Designing an antibody Fv against a bacterial HMA domain

The target is a bacterial protein containing an HMA (heavy-metal-associated) domain, a small fold that typically holds a metal ion between paired cysteines.

Target sequence: MTVELNISGMSCGHCEKAVKSALKSVAGVENAEVNLQQGTATVEGNADVQALIQAVTEEGYGATVRN

Starting Fv: VH: QVQLQESGPGLVKPSETLSLTCTVSGGSISDDDYDWGWIRQPPGKGLEWIGSIASSGVTEYNPSLKSRVTISVDTSKNQFSLKMNSMTAADTAVYYCAREGGIIIKFGRRRYVPFFDYWGQGTLVTVSS VL: QSALTQPPSVSGAPGQRVAISCTGSSANIGARIVIHWYQQLPRTAPKLLIYGGSNRPSGVPDRFSGSQSGTSASLVITGLQPEDEADYFCQSYDFRENASVFGTGTKVTVL

Computed backbone of the complex, before any changes:
Amino acid sequence: MTVELNISGMSCGHCEKAVKSALKSVAGVENAEVNLQQGTATVEGNADVQALIQAVTEEGYGATVRN
Amino acid sequence: QVQLQESGPGLVKPSETLSLTCTVSGGSISDDDYDWGWIRQPPGKGLEWIGSIASSGVTEYNPSLKSRVTISVDTSKNQFSLKMNSMTAADTAVYYCAREGGIIIKFGRRRYVPFFDYWGQGTLVTVSS
Amino acid sequence: QSALTQPPSVSGAPGQRVAISCTGSSANIGARIVIHWYQQLPRTAPKLLIYGGSNRPSGVPDRFSGSQSGTSASLVITGLQPEDEADYFCQSYDFRENASVFGTGTKVTVL
């Protein structure tokens, strides 16, 4: 199961790693890939989508489901 | 085991451009858990970070060097490179490439704090006419 | 203009304890100092010794320990051995400048 997210507010490579860490902290996440230049993330596993969005927004970034 | 090796000329004339390459083996430069950095050390002196490149291609540079430094990556060769323009005698140093790892701390929001866990052997670059 | 200050040198006899301080001295570092430590043996590249203030990478002997409080950190070597004679550098990250910053370095001499 794959979830695609739009991520706003990432301005550096270290921000990318912080967002990746936040996504991986959600139960059911098996893999997370974050792309700074595109402002996107791809999450694999059985995680709840609202929990993913909340994890990212709690770190001060924006997140929405893509497509 | 990840290993890094610097290559490039050991002698550069004043005002010319230094060009160094770091070859990574035992791991992939595309691993997005790591960034890749250049650090230098003038003989008998301390360490100075030059800059780093993320696996995404985003760069960070030491503000004191930023105007004359470019770091790039070639994923097909598993290499990253340093170019430094307008070399002077003050730029004589051992140049190291290094893998940049880090830890996440939570102080309010999550923060990534980098460290350098694998280093090349270093290459001496002398700037002399 | 280093933001991290270390003593230039410390010494001890074999078996003794030495401590190396690393102190943030710039508003750019602030109260959120996170310190890493490197050992540089003569004519070699630096080696990561301690990260995140107190964590040892695999292969680093437990006689090396780190701690930090506020804007200061300390590296302690117990049971000092001749092979510990090296330069030691602390390192942190300046979040205002987005730059890694190394300390001034400390030479450890084994008497």

The site spans helix residues Lys17, Ala18, Lys20, Ser21, Glu58 and Glu59, strand residue Glu33, and loop residues Gly9, Cys12, Gly13, His14, Gly60 and Tyr61. Target residues have no prefix, while H: and L: mark the binder's heavy and light chains, each numbered sequentially. All structures and binding effects here are computed, and nothing has been measured. Each variant is compared with the parent sequence, meaning the best design so far.

1. H:Y34W + H:Y112R is predicted to be severely damaging. In the parent sequence, H:Tyr112 in CDR-H3 lies against His14 and Lys17, while H:Tyr34 only grazes Lys17. The variant cannot be placed reliably on the target. Trading an aromatic ring for a positive charge beside a lysine is a plausible cause, though the bulkier tryptophan may contribute.

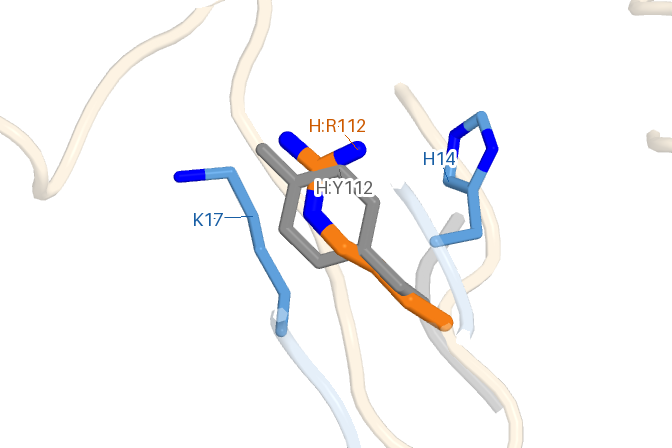
H:Y112R beside His14 and Lys17, with the old side chain gray, the new one orange and target residues blue. These views use one predicted model apiece and draw its polar contacts as dashes; the text counts only contacts that most of the models share.

2. H:D35N + H:V58Q comes out as damaging in the prediction. H:Asp35 forms a salt bridge with Lys17, and H:Val58 rests on Leu36 and Gln37. No dependable model shows the new contacts, but asparagine lacks the charge for that bridge and glutamine makes a hydrophobic contact polar. Either could explain the loss.

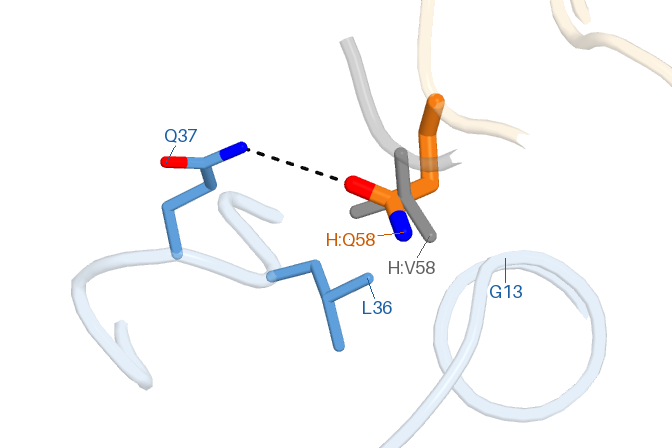
H:V58Q with target residues Gly13, Leu36 and Gln37.

3. H:D35Q + H:V58L is also predicted to be damaging, and its binding geometry is uncertain. Leucine keeps H:58 hydrophobic, while glutamine again removes the charge facing Lys17. The missing salt bridge is the common suspect, although neither variant isolates it.

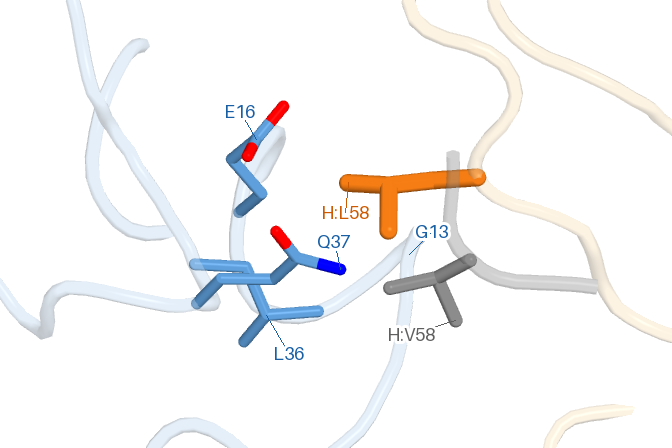
H:V58L with Gly13, Glu16, Leu36 and Gln37.

4. H:I104F + H:R109K is predicted to be advantageous, and both mutations enter the parent sequence. Where isoleucine touches only Ser21, H:Phe104 covers Lys17, Ala18 and Ser21, as a broad ring can along a helix. H:Lys109 gives up arginine's hydrogen bonds to Tyr61 and the Glu59 backbone, instead bonding to the Gly9 backbone and lying against Gly60 and Tyr61. Nearby, H:Lys106 gains a hydrogen bond to the Glu58 backbone, and H:Arg110 shifts from Ala22 to Ala18 and loses a hydrogen bond to Glu59. H:Val58 also leaves Leu36. The gain may reflect this wider resettling, so neither mutation gets sole credit.

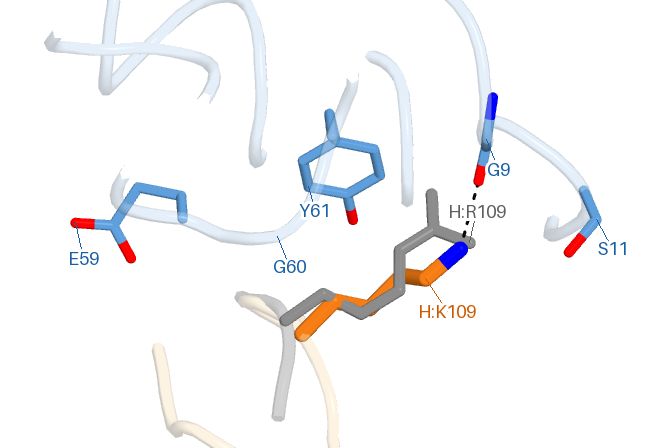
H:R109K near Gly9, Glu59, Gly60 and Tyr61, with the old binder laid onto the new pose.

5. For H:D35E + H:R110Y, the predicted effect is strongly damaging. H:Arg110 sits against Ala18 and Glu59, hydrogen bonds to Ser21 and the Ala18 backbone, and uses its own backbone to bond with Glu59 and Tyr61. The variant yields no trustworthy complex. A rigid ring may fit poorly between the helices, and the longer glutamate may misalign the Lys17 salt bridge.

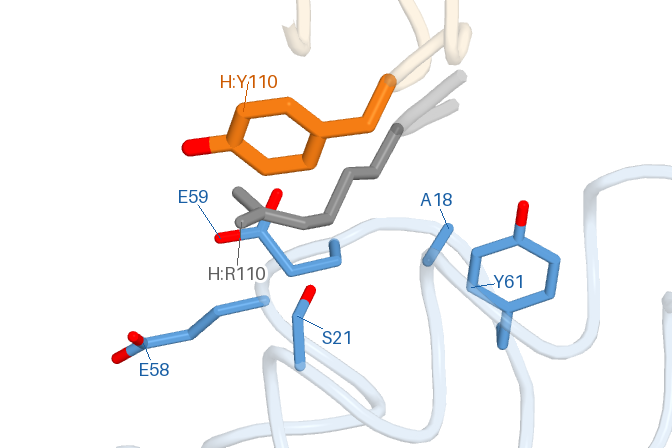
H:R110Y laid onto the earlier design's pose, near Ala18, Ser21, Glu59 and Tyr61.

6. H:E60D + H:F104I is expected to be damaging. H:Glu60 only brushes Gly13 and His14, whereas H:Phe104 spreads over Lys17, Ala18 and Ser21. The new contacts are unresolved, but returning to a beta-branched isoleucine probably sacrifices some of that coverage. The shorter acid could matter too.

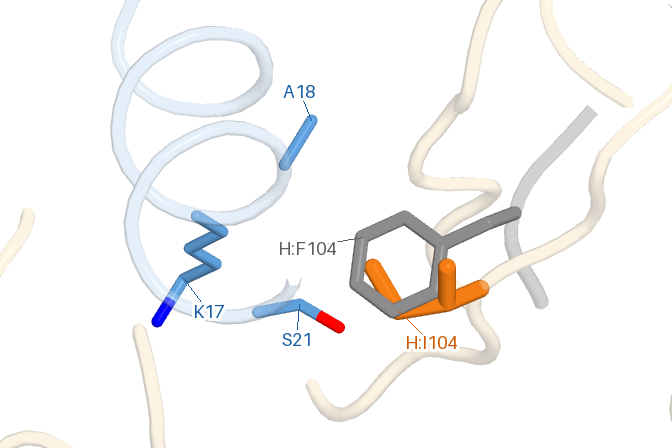
H:F104I beside Lys17, Ala18 and Ser21.

7. H:F104L + H:K109G is predicted to be heavily damaging, with no convincing bound arrangement. Leucine offers the helix less surface than phenylalanine. Glycine removes the entire side chain that reaches Gly9, Gly60 and Tyr61, and may also loosen CDR-H3. That looks like the larger disruption, though this pair alone cannot establish it.

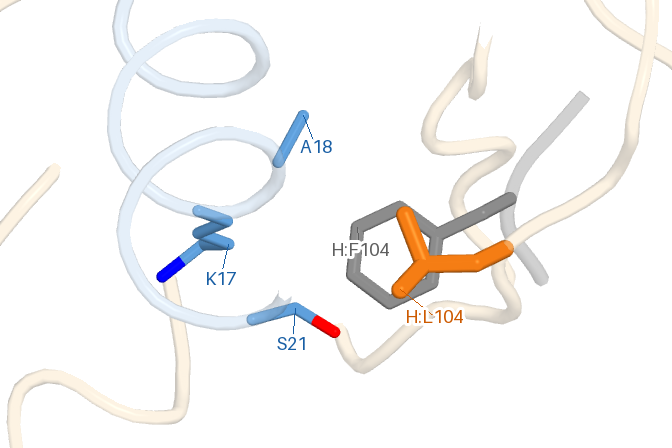
H:F104L with target residues Lys17, Ala18 and Ser21.

8. H:K109Q + L:Y93F is predicted to be tolerated, with essentially no change, so the parent sequence stays. H:Gln109 keeps the Gly9 hydrogen bond and the contact with Gly60 and Tyr61, adding a bond to the Gly60 backbone. L:Phe93 meets His14 as tyrosine does. Apparently a neutral hydrogen bond donor can serve at H:109, and the L:Tyr93 hydroxyl is dispensable here.

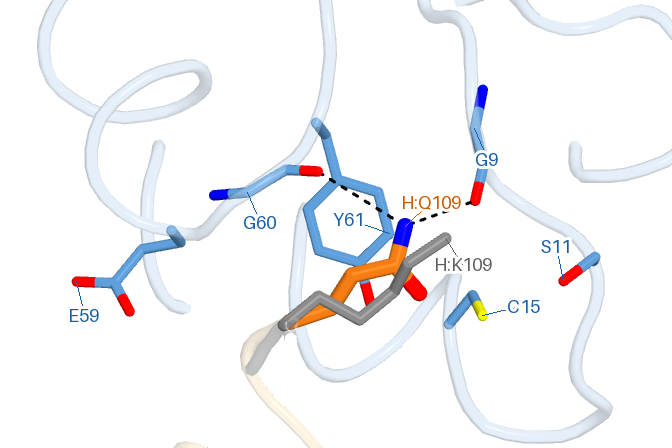
H:K109Q near Gly9, Gly60 and Tyr61.

9. With H:R110L + L:A99I the prediction is advantageous, and both mutations are carried forward. H:Leu110 loses arginine's hydrogen bonds to Ala18 and Ser21, but still nestles against Ala18 and Glu59 and keeps its backbone bonds to Glu59 and Tyr61. Leucine may fill this space without the cost of partly burying a charge. Neither residue at L:99 touches the target consistently, yet neighbouring L:Asn98 now meets Cys12, so the light chain could contribute indirectly.

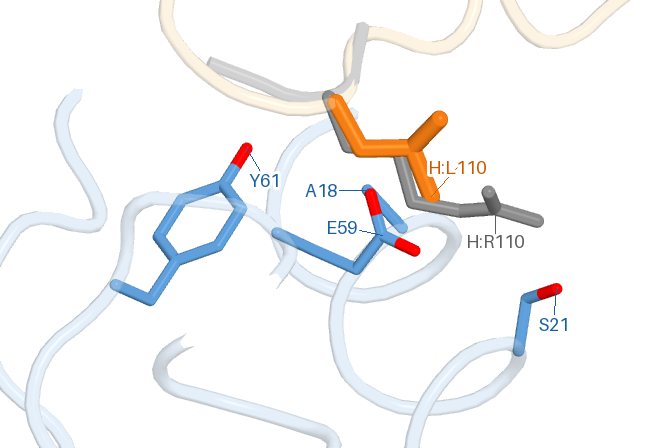
H:R110L with Ala18, Ser21, Glu59 and Tyr61.

10. H:R111K is modelled as tolerated but neutral, and is not kept. Arginine makes only glancing contact with Ala18, and lysine with Cys12. Little change is reasonable when a swap preserves charge at such a peripheral position.

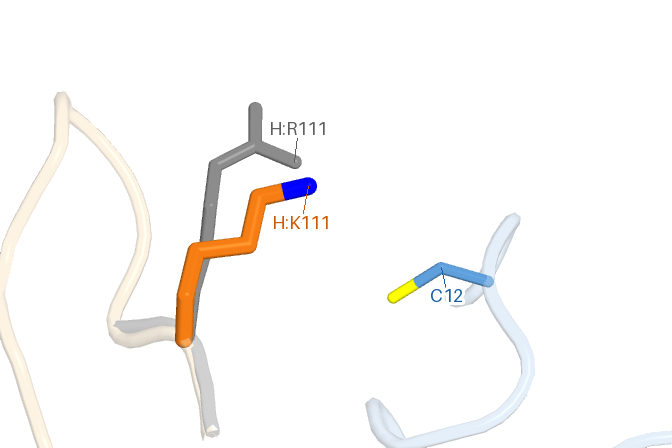
H:R111K near target Cys12.

11. H:G108S + H:R111P is predicted to be very damaging. H:Gly108 merely skims Glu59 and Gly60, as H:Arg111 does Ala18, and the variant has no reliable placement, so direct contacts do not explain the result. Loop shape might, since proline restricts the backbone and removes its amide hydrogen.

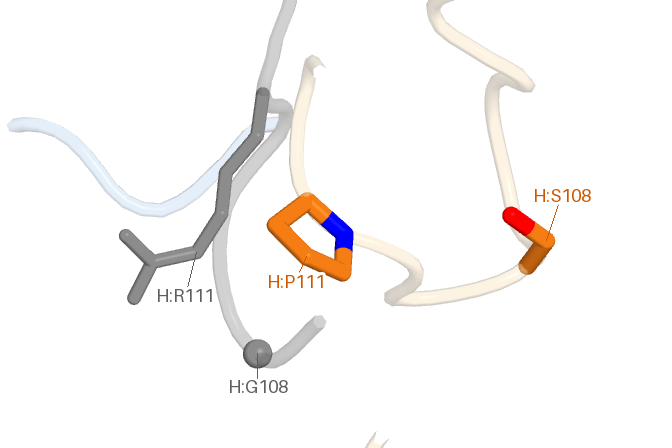
H:G108S + H:R111P laid onto the earlier design's pose, with no target residue close enough to draw.

12. H:Y112D alone has a severely damaging predicted effect. The ring that lies against His14 and Lys17 is gone, and no credible complex emerges. An acid near Lys17 might look attractive, but aspartate is short and costly to strip of water. Together with variant 1, this suggests that the position needs broad packing surface, which neither charged replacement supplies.

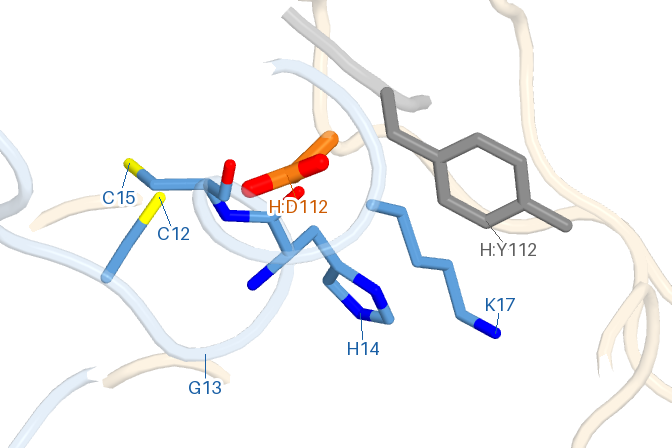
H:Y112D laid onto the earlier design's pose, near Cys12, Gly13, His14, Cys15 and Lys17.

13. H:F104L + H:G108T is predicted to be tolerated, about level with the parent sequence, which is retained. H:Leu104 keeps Ala18 and Ser21 but no longer reaches Lys17. H:Thr108, like glycine, hardly touches Glu59 and Gly60. This points toward H:K109G as the main problem in variant 7 and, since H:108 accepts a side chain, toward H:R111P in variant 11.

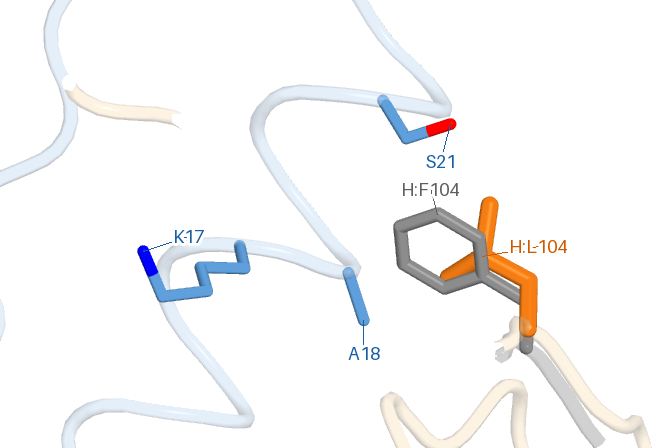
H:F104L next to Lys17, Ala18 and Ser21.

14. For H:K106Y + H:K109L, the computed outcome is damaging. H:Lys106 forms a salt bridge with Glu59 and a hydrogen bond to the Glu58 backbone, whereas tyrosine finds no lasting contact. H:Leu109 leaves Gly9, Gly60 and Tyr61 and only grazes Ser25. Both lysines seem to anchor the loop through polar contacts, but their shares of the loss cannot be separated.

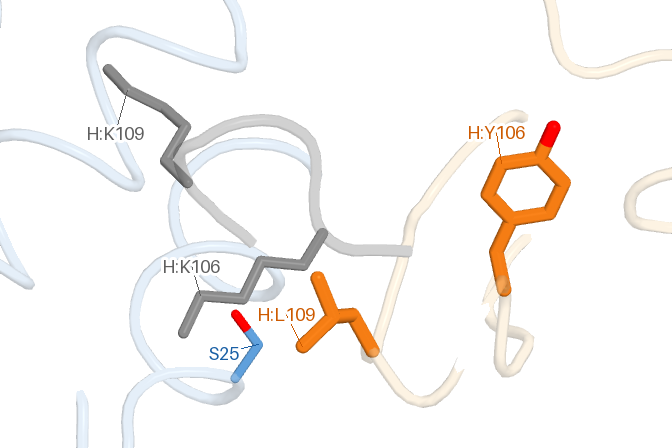
H:K106Y + H:K109L with target Ser25, the old binder laid onto the new pose.

15. H:K109R + H:L110R is predicted to be damaging. The restored arginines keep the existing contacts and add hydrogen bonds, from H:Arg109 to the Gly60 backbone and from H:Arg110 to Ser21, so the contacts do not account for the decline. Desolvating the large charged groups may cost more than those bonds return, which would agree with variant 9.

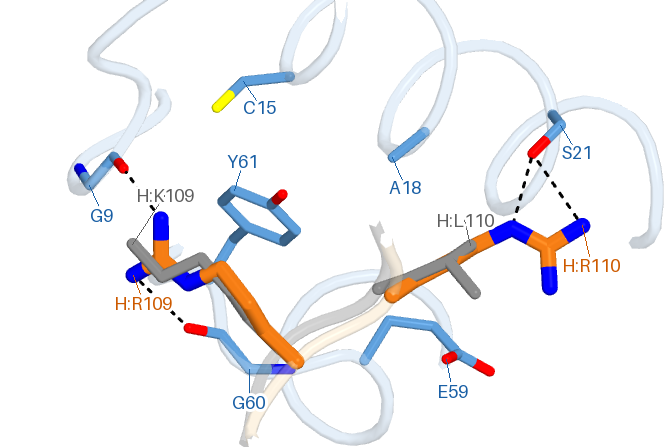
H:K109R + H:L110R among Gly9, Ala18, Ser21, Glu59, Gly60 and Tyr61.

16. L:N98S is predicted to be advantageous and joins the parent sequence. In CDR-L3, asparagine leans on Cys12, whereas serine hydrogen bonds to the Gly13 backbone. Glycine leaves its backbone accessible, which probably suits a short hydroxyl side chain. The gain belongs to this single mutation, and comes despite the loss of a hydrogen bond between the H:Asp32 backbone and Lys17.

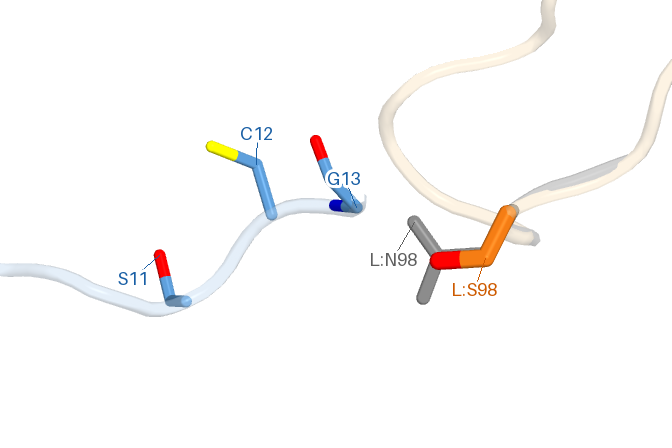
L:N98S beside Ser11, Cys12 and Gly13.

The best design is variant 16, carrying H:I104F + H:R109K + H:R110L + L:N98S + L:A99I. It is predicted to be far better than the starting Fv, with moderate confidence in the modelled interface.

Final Fv: VH: QVQLQESGPGLVKPSETLSLTCTVSGGSISDDDYDWGWIRQPPGKGLEWIGSIASSGVTEYNPSLKSRVTISVDTSKNQFSLKMNSMTAADTAVYYCAREGGIFIKFGKLRYVPFFDYWGQGTLVTVSS VL: QSALTQPPSVSGAPGQRVAISCTGSSANIGARIVIHWYQQLPRTAPKLLIYGGSNRPSGVPDRFSGSQSGTSASLVITGLQPEDEADYFCQSYDFRESISVFGTGTKVTVL

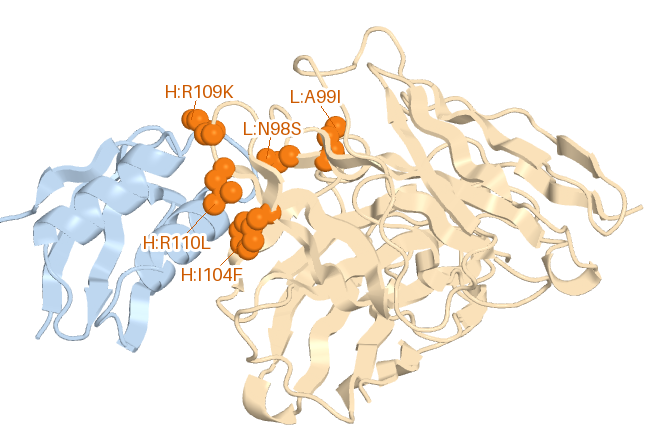
The whole final complex, with the target pale blue, the binder pale orange and side chains that differ from the start as orange spheres.

Against this target, the predictions favor a CDR-H3 that lays nonpolar surface over the stretch from His14 to Ser21. That means phenylalanine or leucine at H:104, leucine at H:110 and tyrosine at H:112, with H:Pro114 also meeting His14. On the polar side of the loop, they favor lysine at H:106 facing Glu58 and Glu59, and a flexible donor such as lysine or glutamine at H:109 reaching Gly9.

Around that core, they favor keeping H:Asp35 opposite Lys17, an aromatic ring at L:93 against His14, and serine at L:98 for the Gly13 backbone. The final model also pairs H:Asp32 with Lys20, although it sits near like-charged Glu33, and bonds the L:Phe95 backbone to Gly13. Neither position is tested here.

The predictions argue against charge at H:112, tyrosine or arginine at H:110, glycine or leucine at H:109, proline at H:111, and replacing H:Asp35 or H:Lys106. Most of these warnings rest on paired mutations, so the firmest is against exchanging H:Tyr112 for an acid.